Interviewer: What surface does this nanobody cover on its target, the bacterial pyridoxal phosphate homeostasis protein?

Designer: It is modelled against a helix near the N-terminus, the loop and strand that follow, and a second loop alongside. Every structure and outcome here is computed rather than measured, so experiments could tell a different story.

Interviewer: Here is the target sequence: MNSIEDSVKRVQEKIGNACARAGRNPSGVRLIAVTKTVDQERIQKAVSCGIKDFGENYVQEAKKKIEELPRGLTWHMIGYIQTNKIKFIPKLFHYIHSADRWEVLERLDQYEKPLKVLFEMNISGESSKHGTTEEGLKKILEKIHTLKYIKPVGLMTMAPYTEKSEGVRNIFRTLREILSRVNREFNLDMNELSMGMSSDFEVAIEEGATMVRIGTALFGERQ

And the starting nanobody, our first baseline: QWQLVESGGGLVQAGGSLRLSCTASGFTFSSYYMGWYRQTAGNEREWVAWIGPSGLTAYADSVKGRFTISRDNAKNTVYLQMNSLKPEDTAVYYCAAGAPGFFTSDEKTYWGQGTPVTVSS

Folding the sequences together gives this model.
Amino acid sequence: MNSIEDSVKRVQEKIGNACARAGRNPSGVRLIAVTKTVDQERIQKAVSCGIKDFGENYVQEAKKKIEELPRGLTWHMIGYIQTNKIKFIPKLFHYIHSADRWEVLERLDQYEKPLKVLFEMNISGESSKHGTTEEGLKKILEKIHTLKYIKPVGLMTMAPYTEKSEGVRNIFRTLREILSRVNREFNLDMNELSMGMSSDFEVAIEEGATMVRIGTALFGERQ
Amino acid sequence: QWQLVESGGGLVQAGGSLRLSCTASGFTFSSYYMGWYRQTAGNEREWVAWIGPSGLTAYADSVKGRFTISRDNAKNTVYLQMNSLKPEDTAVYYCAAGAPGFFTSDEKTYWGQGTPVTVSS
């Protein structure tokens, strides 16, 4: 039976191992604890272990947790943003990882609350997945300077499941390469890459991830 | 009130060796990632090496094979053994510690005061 403390240490060691293989400073990788379907008691235990960054997929589930947990935590919206839920997001979240269309950004900006934004990219091109293309991203970035409260900070992607984590390395490398290209083309300095989850975050770190989104590896069964 | 105190810097001829030490107090040293950085005038700090709580190490390409990082958890001390020194290794060397477990956007690398190293040609 693993405590959350033991799970946190194990994930930290895996982050350190991946950073060593890549010649990276581990301070460049942020762990985001994914709290979808996790009760408040277990989230509070993660807070006591030093975790300050939490990711939520659904606005209404997140609202209850955010209002009842300690202040000083950083909340990340990592799920698809439905247009009718936009009004709740600026009050609840500090980061959005799942921006994929201009309408969402424009409406978020109207609430006059600072938000750090990563754009979700659909690298594989599968129509069943969320995210925009590099062309769609460029159309957004052409207009991003007209927004006052939205701060673009990076890109996000979700890799498809594979039996081996090496099978997704090319997706993570492609995201990093897109970031470099759009930064140069638009004279931006975005530096965040949100990629890698429980099954593939070590490969993502080797390819330059700055944020990894870890759920089950932290909050598995504990009865 | 934690502290990091570096020592062991100085002047050395090219090809020579130095051993830097950094002694920590005020926190649970064995839980922290420890590292060395260096800075030349007018430039940003450059990462040199780090060592994790379990002893796993990593090095910047410019120092691989010449520098060795180690830690002694009983003495709360991290070391940087620098061999085959070159003039381009001249810098102020800083010890750094990461917070227990995680680095967030709000957590900062904790720094020592620095120890100057000069490698003459």

Numbering runs sequentially along each chain, with no antibody scheme. Take G101N, in the binder's third binding loop, CDR3. Is this mutant predicted to lose affinity?

Designer: The starting design has no reliable pose, so I can't say what G101 touches. Yes, predicted affinity is lost. The mutant has no reliable pose either, leaving no contacts to explain the drop, and glycine stays.

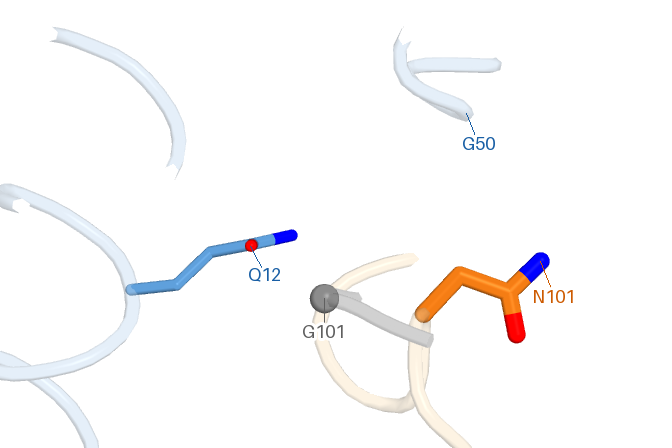
G101N near target Q12 and G50, with the old side chain gray, the new one orange and target residues blue. Each close-up shows one of several predicted models, with close polar atoms joined by dashes; the text goes by what most predictions agree on, which may be fewer bonds.

Interviewer: Say we put W50I into CDR2. Gain, loss, or no real change?

Designer: The tryptophan's partners are likewise unknown in this baseline. The prediction is a loss. Placement remains uncertain, so I can only guess that the broad ring offers something isoleucine cannot. We keep W50.

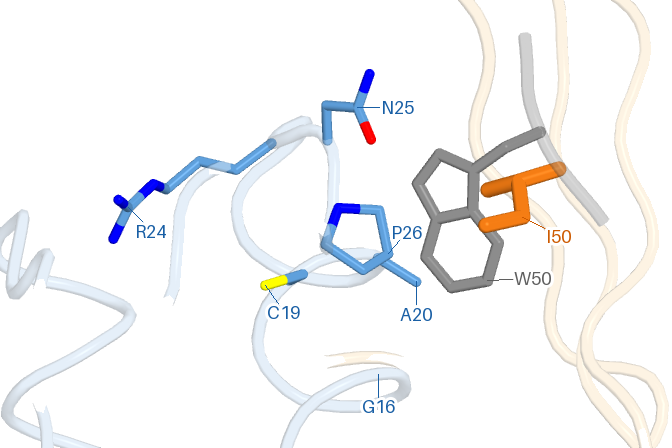
W50I with target G16, A20, R24 and P26 among the residues shown.

Interviewer: F102I, in CDR3: good idea or bad idea for binding?

Designer: Again, I have no trustworthy contacts for the old residue. Good idea: predicted affinity rises sharply, and this becomes the baseline. The binder now has a defined pose, with I102 against G50 and I51 in a target loop. A compact, branched hydrophobic side chain may fit where a phenyl ring is too bulky.

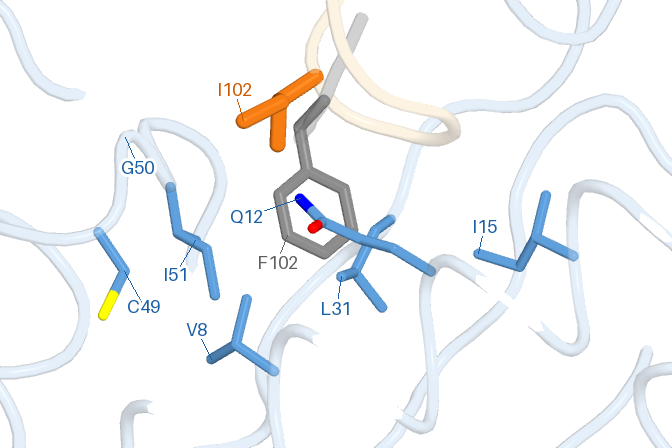
F102I among target residues including I15, L31, G50 and I51.

Interviewer: Does S105N, also in CDR3, retain, exceed or fall short of that baseline's binding?

Designer: S105 only grazes target K52. The mutant retains about the same predicted binding. Asparagine brushes target S27 instead, apparently trading one marginal contact for another, and the substitution isn't carried forward.

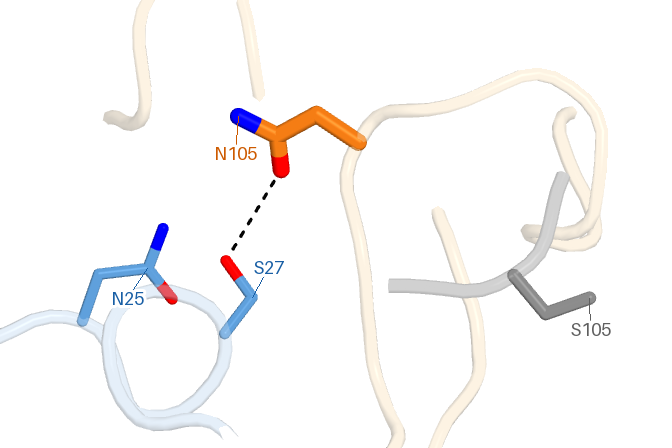
S105N near target N25 and S27, with the old binder laid onto the new pose.

Interviewer: Does A99I do anything to binding at all?

Designer: A99, in CDR3, makes glancing contact with Q12 on the target helix. Not really, it's predicted to be neutral. Isoleucine sits more snugly against Q12, and the binder's framework residue W47 picks up target G23, but those additions bring no clear benefit. The baseline is unchanged.

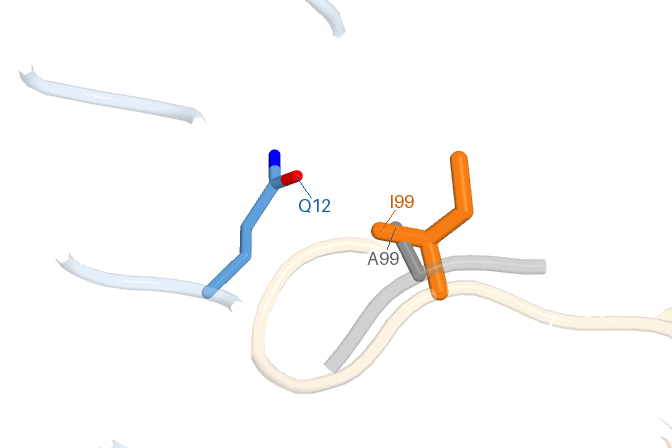
A99I beside target Q12.

Interviewer: Does the Y33N mutant, in CDR1, lose affinity?

Designer: Y33 lightly skims Q12, E13 and G16 on the target helix. Yes, a great deal of predicted affinity is lost. The binder can no longer be placed with confidence. Light as its contacts look, the ring may cover the helix in a way a short polar side chain can't.

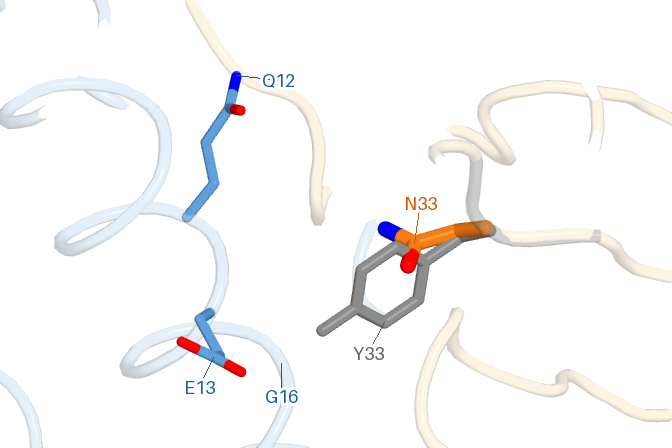
Y33N laid onto the earlier design's pose, near target Q12, E13 and G16.

Interviewer: Suppose we build in W50P. Gain, loss, or no real change?

Designer: In this baseline, W50 rests against target G16, A20 and P26 and hydrogen-bonds to the backbone of target R24. A large predicted loss. No dependable pose remains. Proline lacks both the broad ring and its hydrogen-bond donor, and it may also distort the binder's strand.

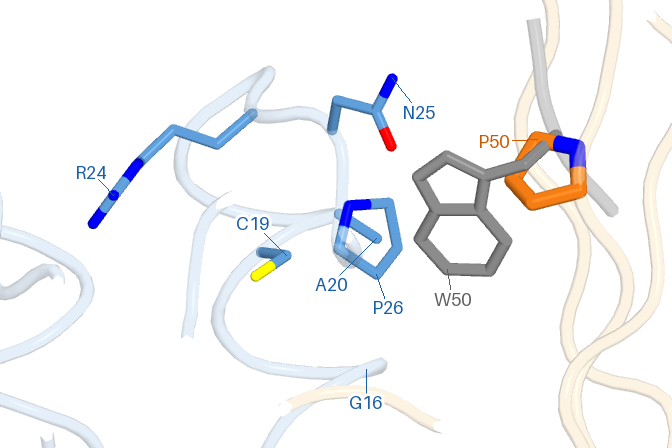
W50P facing target residues including G16, A20, R24 and P26.

Interviewer: And A99L, good idea or bad?

Designer: The alanine, as before, just reaches target Q12. Good idea: modelled affinity rises, and L99 joins I102 in the baseline. Leucine itself hardly touches Q12, but the backbone of the neighbouring binder residue, P100, gains a hydrogen bond to it. Leucine may help position the loop in a way that isoleucine, branched closer to the backbone, does not.

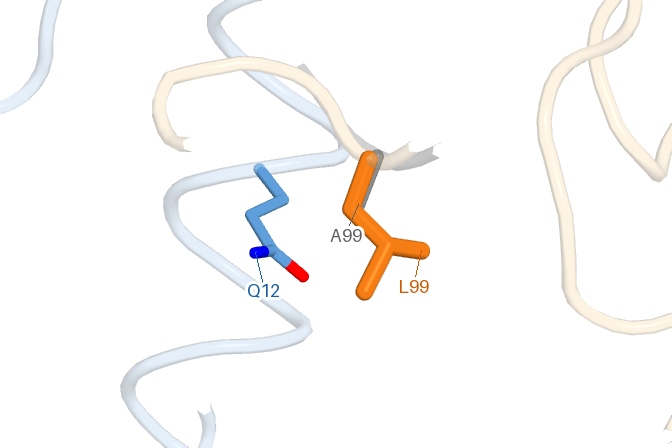
A99L beside target Q12.

Interviewer: Does T57L, in CDR2, match the baseline, exceed it or fall short?

Designer: T57 has only a faint contact with target A20. The mutant exceeds the baseline in predicted binding, so it is carried forward. Leucine's contact with A20 is just as faint, but binder A58 now meets target G23, and binder S105 settles against target K52. The benefit may come from a small shift in how the whole nanobody sits.

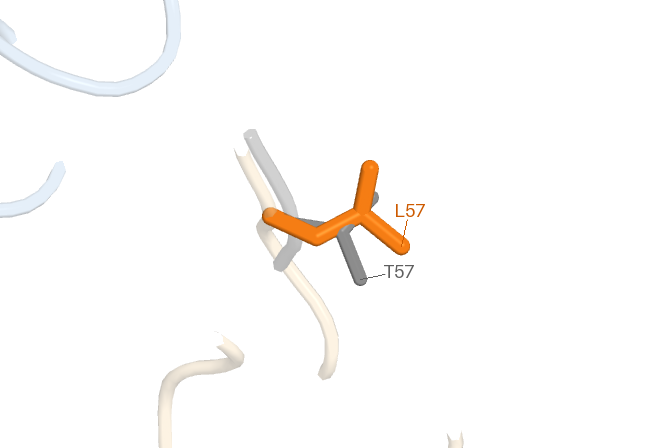
T57L, with no target residue close enough to be drawn.

Interviewer: Does P100N have any effect on binding?

Designer: P100, in CDR3, lies against target Q12, I15 and G16, besides making that backbone hydrogen bond to Q12. Yes, it greatly weakens predicted binding. The pose becomes uncertain. Proline probably supplies both a nonpolar surface for the helix and stiffness for the loop, and asparagine offers neither.

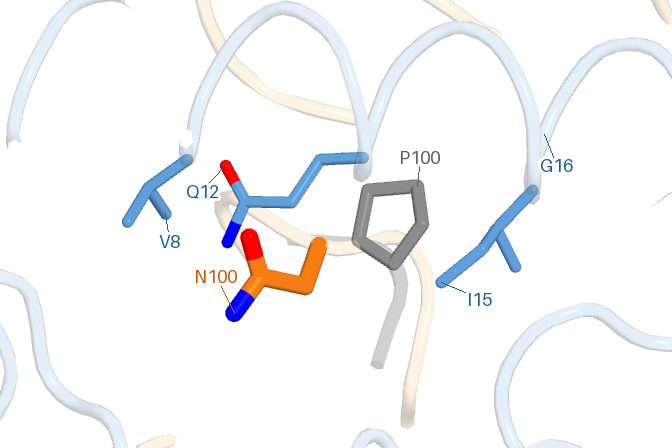
P100N laid onto the earlier design's pose, near target V8, Q12, I15 and G16.

Interviewer: Does the W50S mutant lose affinity?

Designer: At this point W50 leans on target P26. Yes, predicted affinity falls steeply. Serine still contacts P26, and binder W47 now reaches it too, while binder K108 loses target G50. Aromatic rings stack well on proline, and with isoleucine, proline and serine all faring worse here, the large flat face seems to matter.

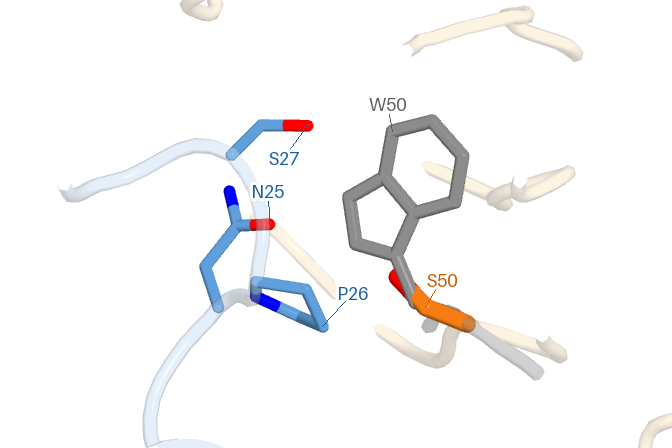
W50S beside target N25, P26 and S27.

Interviewer: Say we introduce G101W. Gain, loss, or little change?

Designer: In the current pose, G101 makes a backbone-to-backbone hydrogen bond with L31 on the target strand. A heavy loss is predicted. The mutant finds no convincing pose. That bond requires the two main chains to come close, which likely leaves no room for a large side chain.

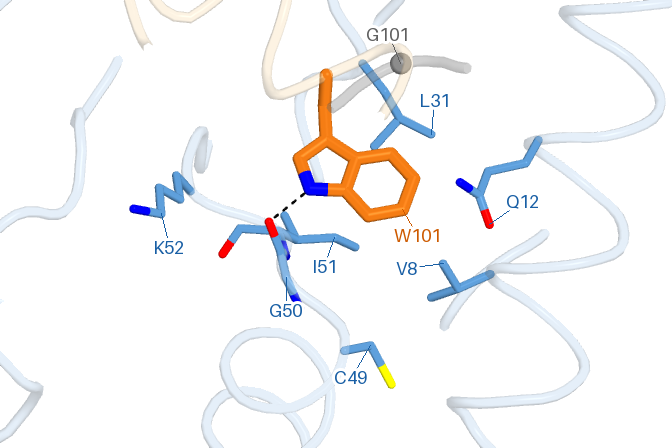
G101W among target residues including V8, Q12, L31 and I51.

Interviewer: What about Y33W: good or bad for binding?

Designer: Y33 now lies against target G16. Bad: predicted binding drops. Tryptophan keeps G16 and adds target P26, but binder A58, I102 and S105 lose their contacts with target G23, I51 and K52, respectively. The larger ring may nudge the binder out of position. Given the asparagine result, tyrosine looks like a suitable size.

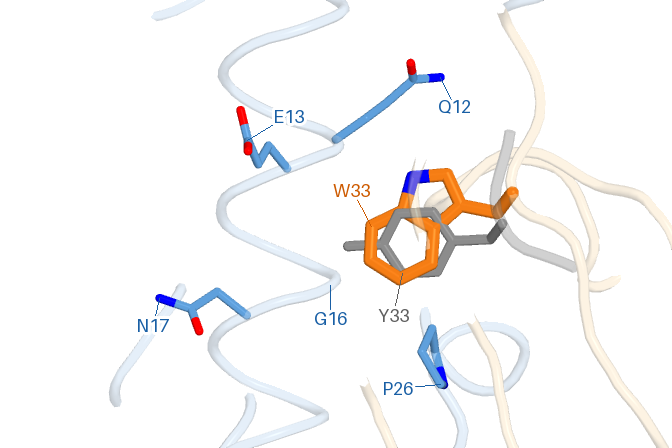
Y33W near target Q12, E13, G16, N17 and P26.

Interviewer: Does L99K retain the baseline's binding, exceed it or fall short?

Designer: L99 only brushes target Q12. The prediction falls far short. Lysine brushes Q12 as well, but the surrounding contacts rearrange. Binder P100 gains target P26, binder K108 moves from target G50 to K52, and binder S105 loses K52. A charge may unsettle the loop at a position that accepts alanine, isoleucine and leucine.

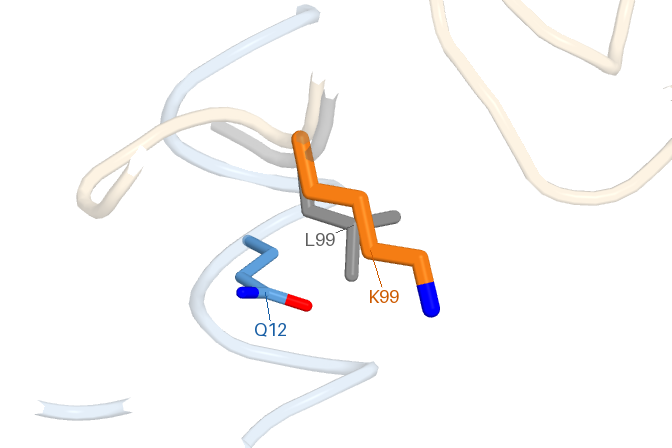
L99K beside target Q12.

Interviewer: Does I102T change binding at all?

Designer: I102 nestles against target G50 and I51. Yes, it weakens predicted binding. Threonine holds on to I51 but loses G50. It is branched like isoleucine, yet smaller and more polar. Together with phenylalanine's poor showing, that suggests this spot prefers a medium-sized aliphatic group.

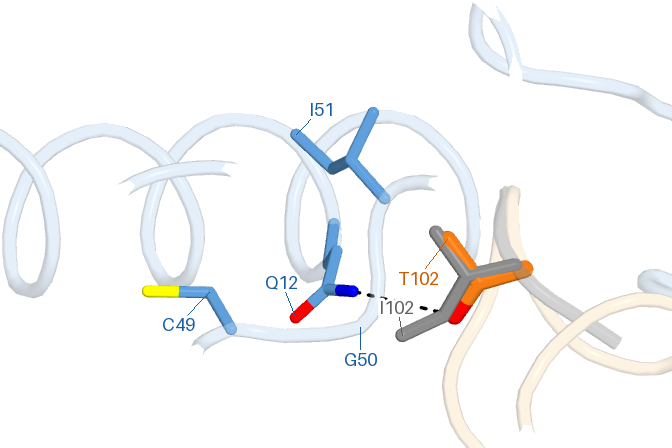
I102T near target Q12, C49, G50 and I51.

Interviewer: Does the S105I mutant give up any affinity?

Designer: S105 sits against target K52 in this baseline. Yes, predicted affinity is lost. Isoleucine finds no consistent partner on the target, and binder K108 loses target G50, although binder P100 gains target P26. Since asparagine is tolerated in an earlier baseline, this position may suit small polar residues better than a hydrophobic one.

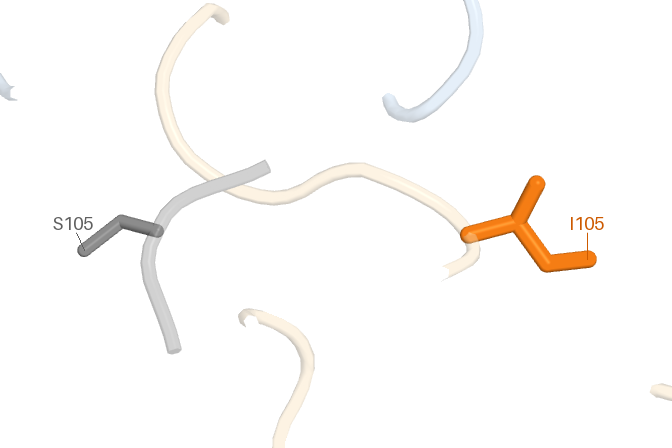
S105I, with the old binder laid onto the new pose and no target residue close enough to be drawn.

Interviewer: Suppose we make G101Y. Gain, loss, or no real change?

Designer: G101 still pairs its backbone with that of target L31. A large predicted loss. The binder has no reliable placement. Asparagine, tryptophan and tyrosine all do worse than glycine, which suggests either tight space or a backbone shape that glycine adopts most easily.

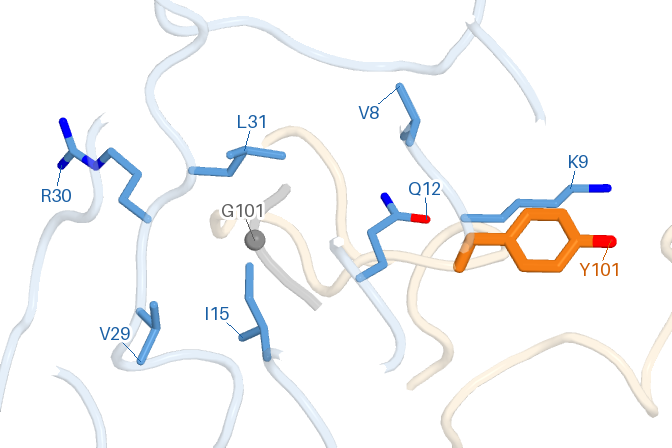
G101Y laid onto the earlier design's pose, near target residues including Q12, I15, R30 and L31.

Interviewer: Which design ranks highest overall?

Designer: T57L/A99L/F102I. Its predicted binding is far better than the starting design's, and its interface is modelled with confidence. Its sequence is: QWQLVESGGGLVQAGGSLRLSCTASGFTFSSYYMGWYRQTAGNEREWVAWIGPSGLLAYADSVKGRFTISRDNAKNTVYLQMNSLKPEDTAVYYCAAGLPGIFTSDEKTYWGQGTPVTVSS

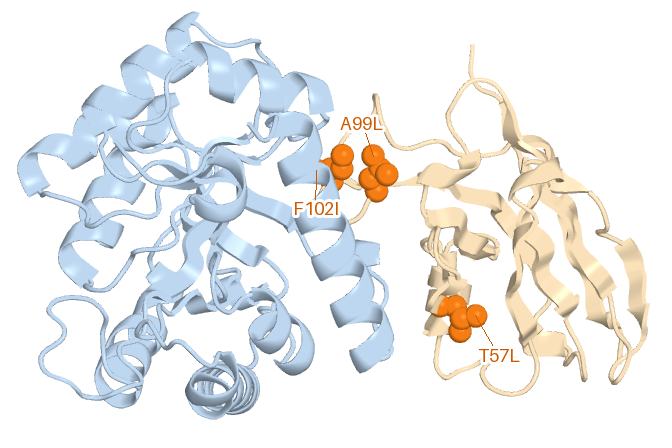
The whole final complex, with the target pale blue, the binder pale orange and the side chains of T57L/A99L/F102I as orange spheres.

Interviewer: So what does this target want from a binder?

Designer: The predictions favor a closely fitted CDR3. That means proline at 100 against target Q12, I15 and G16, glycine at 101 for the backbone bond to target L31, and isoleucine at 102 against target G50 and I51. They also favor two aromatics, Y33 over target G16 and W50 on target P26. Leucines at binder positions 57 and 99 seem to help indirectly, and a small polar residue suits 105.

Other modelled contacts surround that core, though no substitution tests them. Binder F103 lies on target P26 and S27, L56 on target N17 and A20, A58 on target G23, and K108 on target G50, while E107 forms a salt bridge with target K52. From the framework, Y37 hydrogen-bonds to target S27, and W47 covers target R24 and N25.

In the binder, the predictions argue against replacing P100 or G101, removing the ring at 33 or 50, or enlarging the one at 33. They also disfavor lysine at 99, isoleucine at 105, and either a bulky ring or a small polar side chain at 102.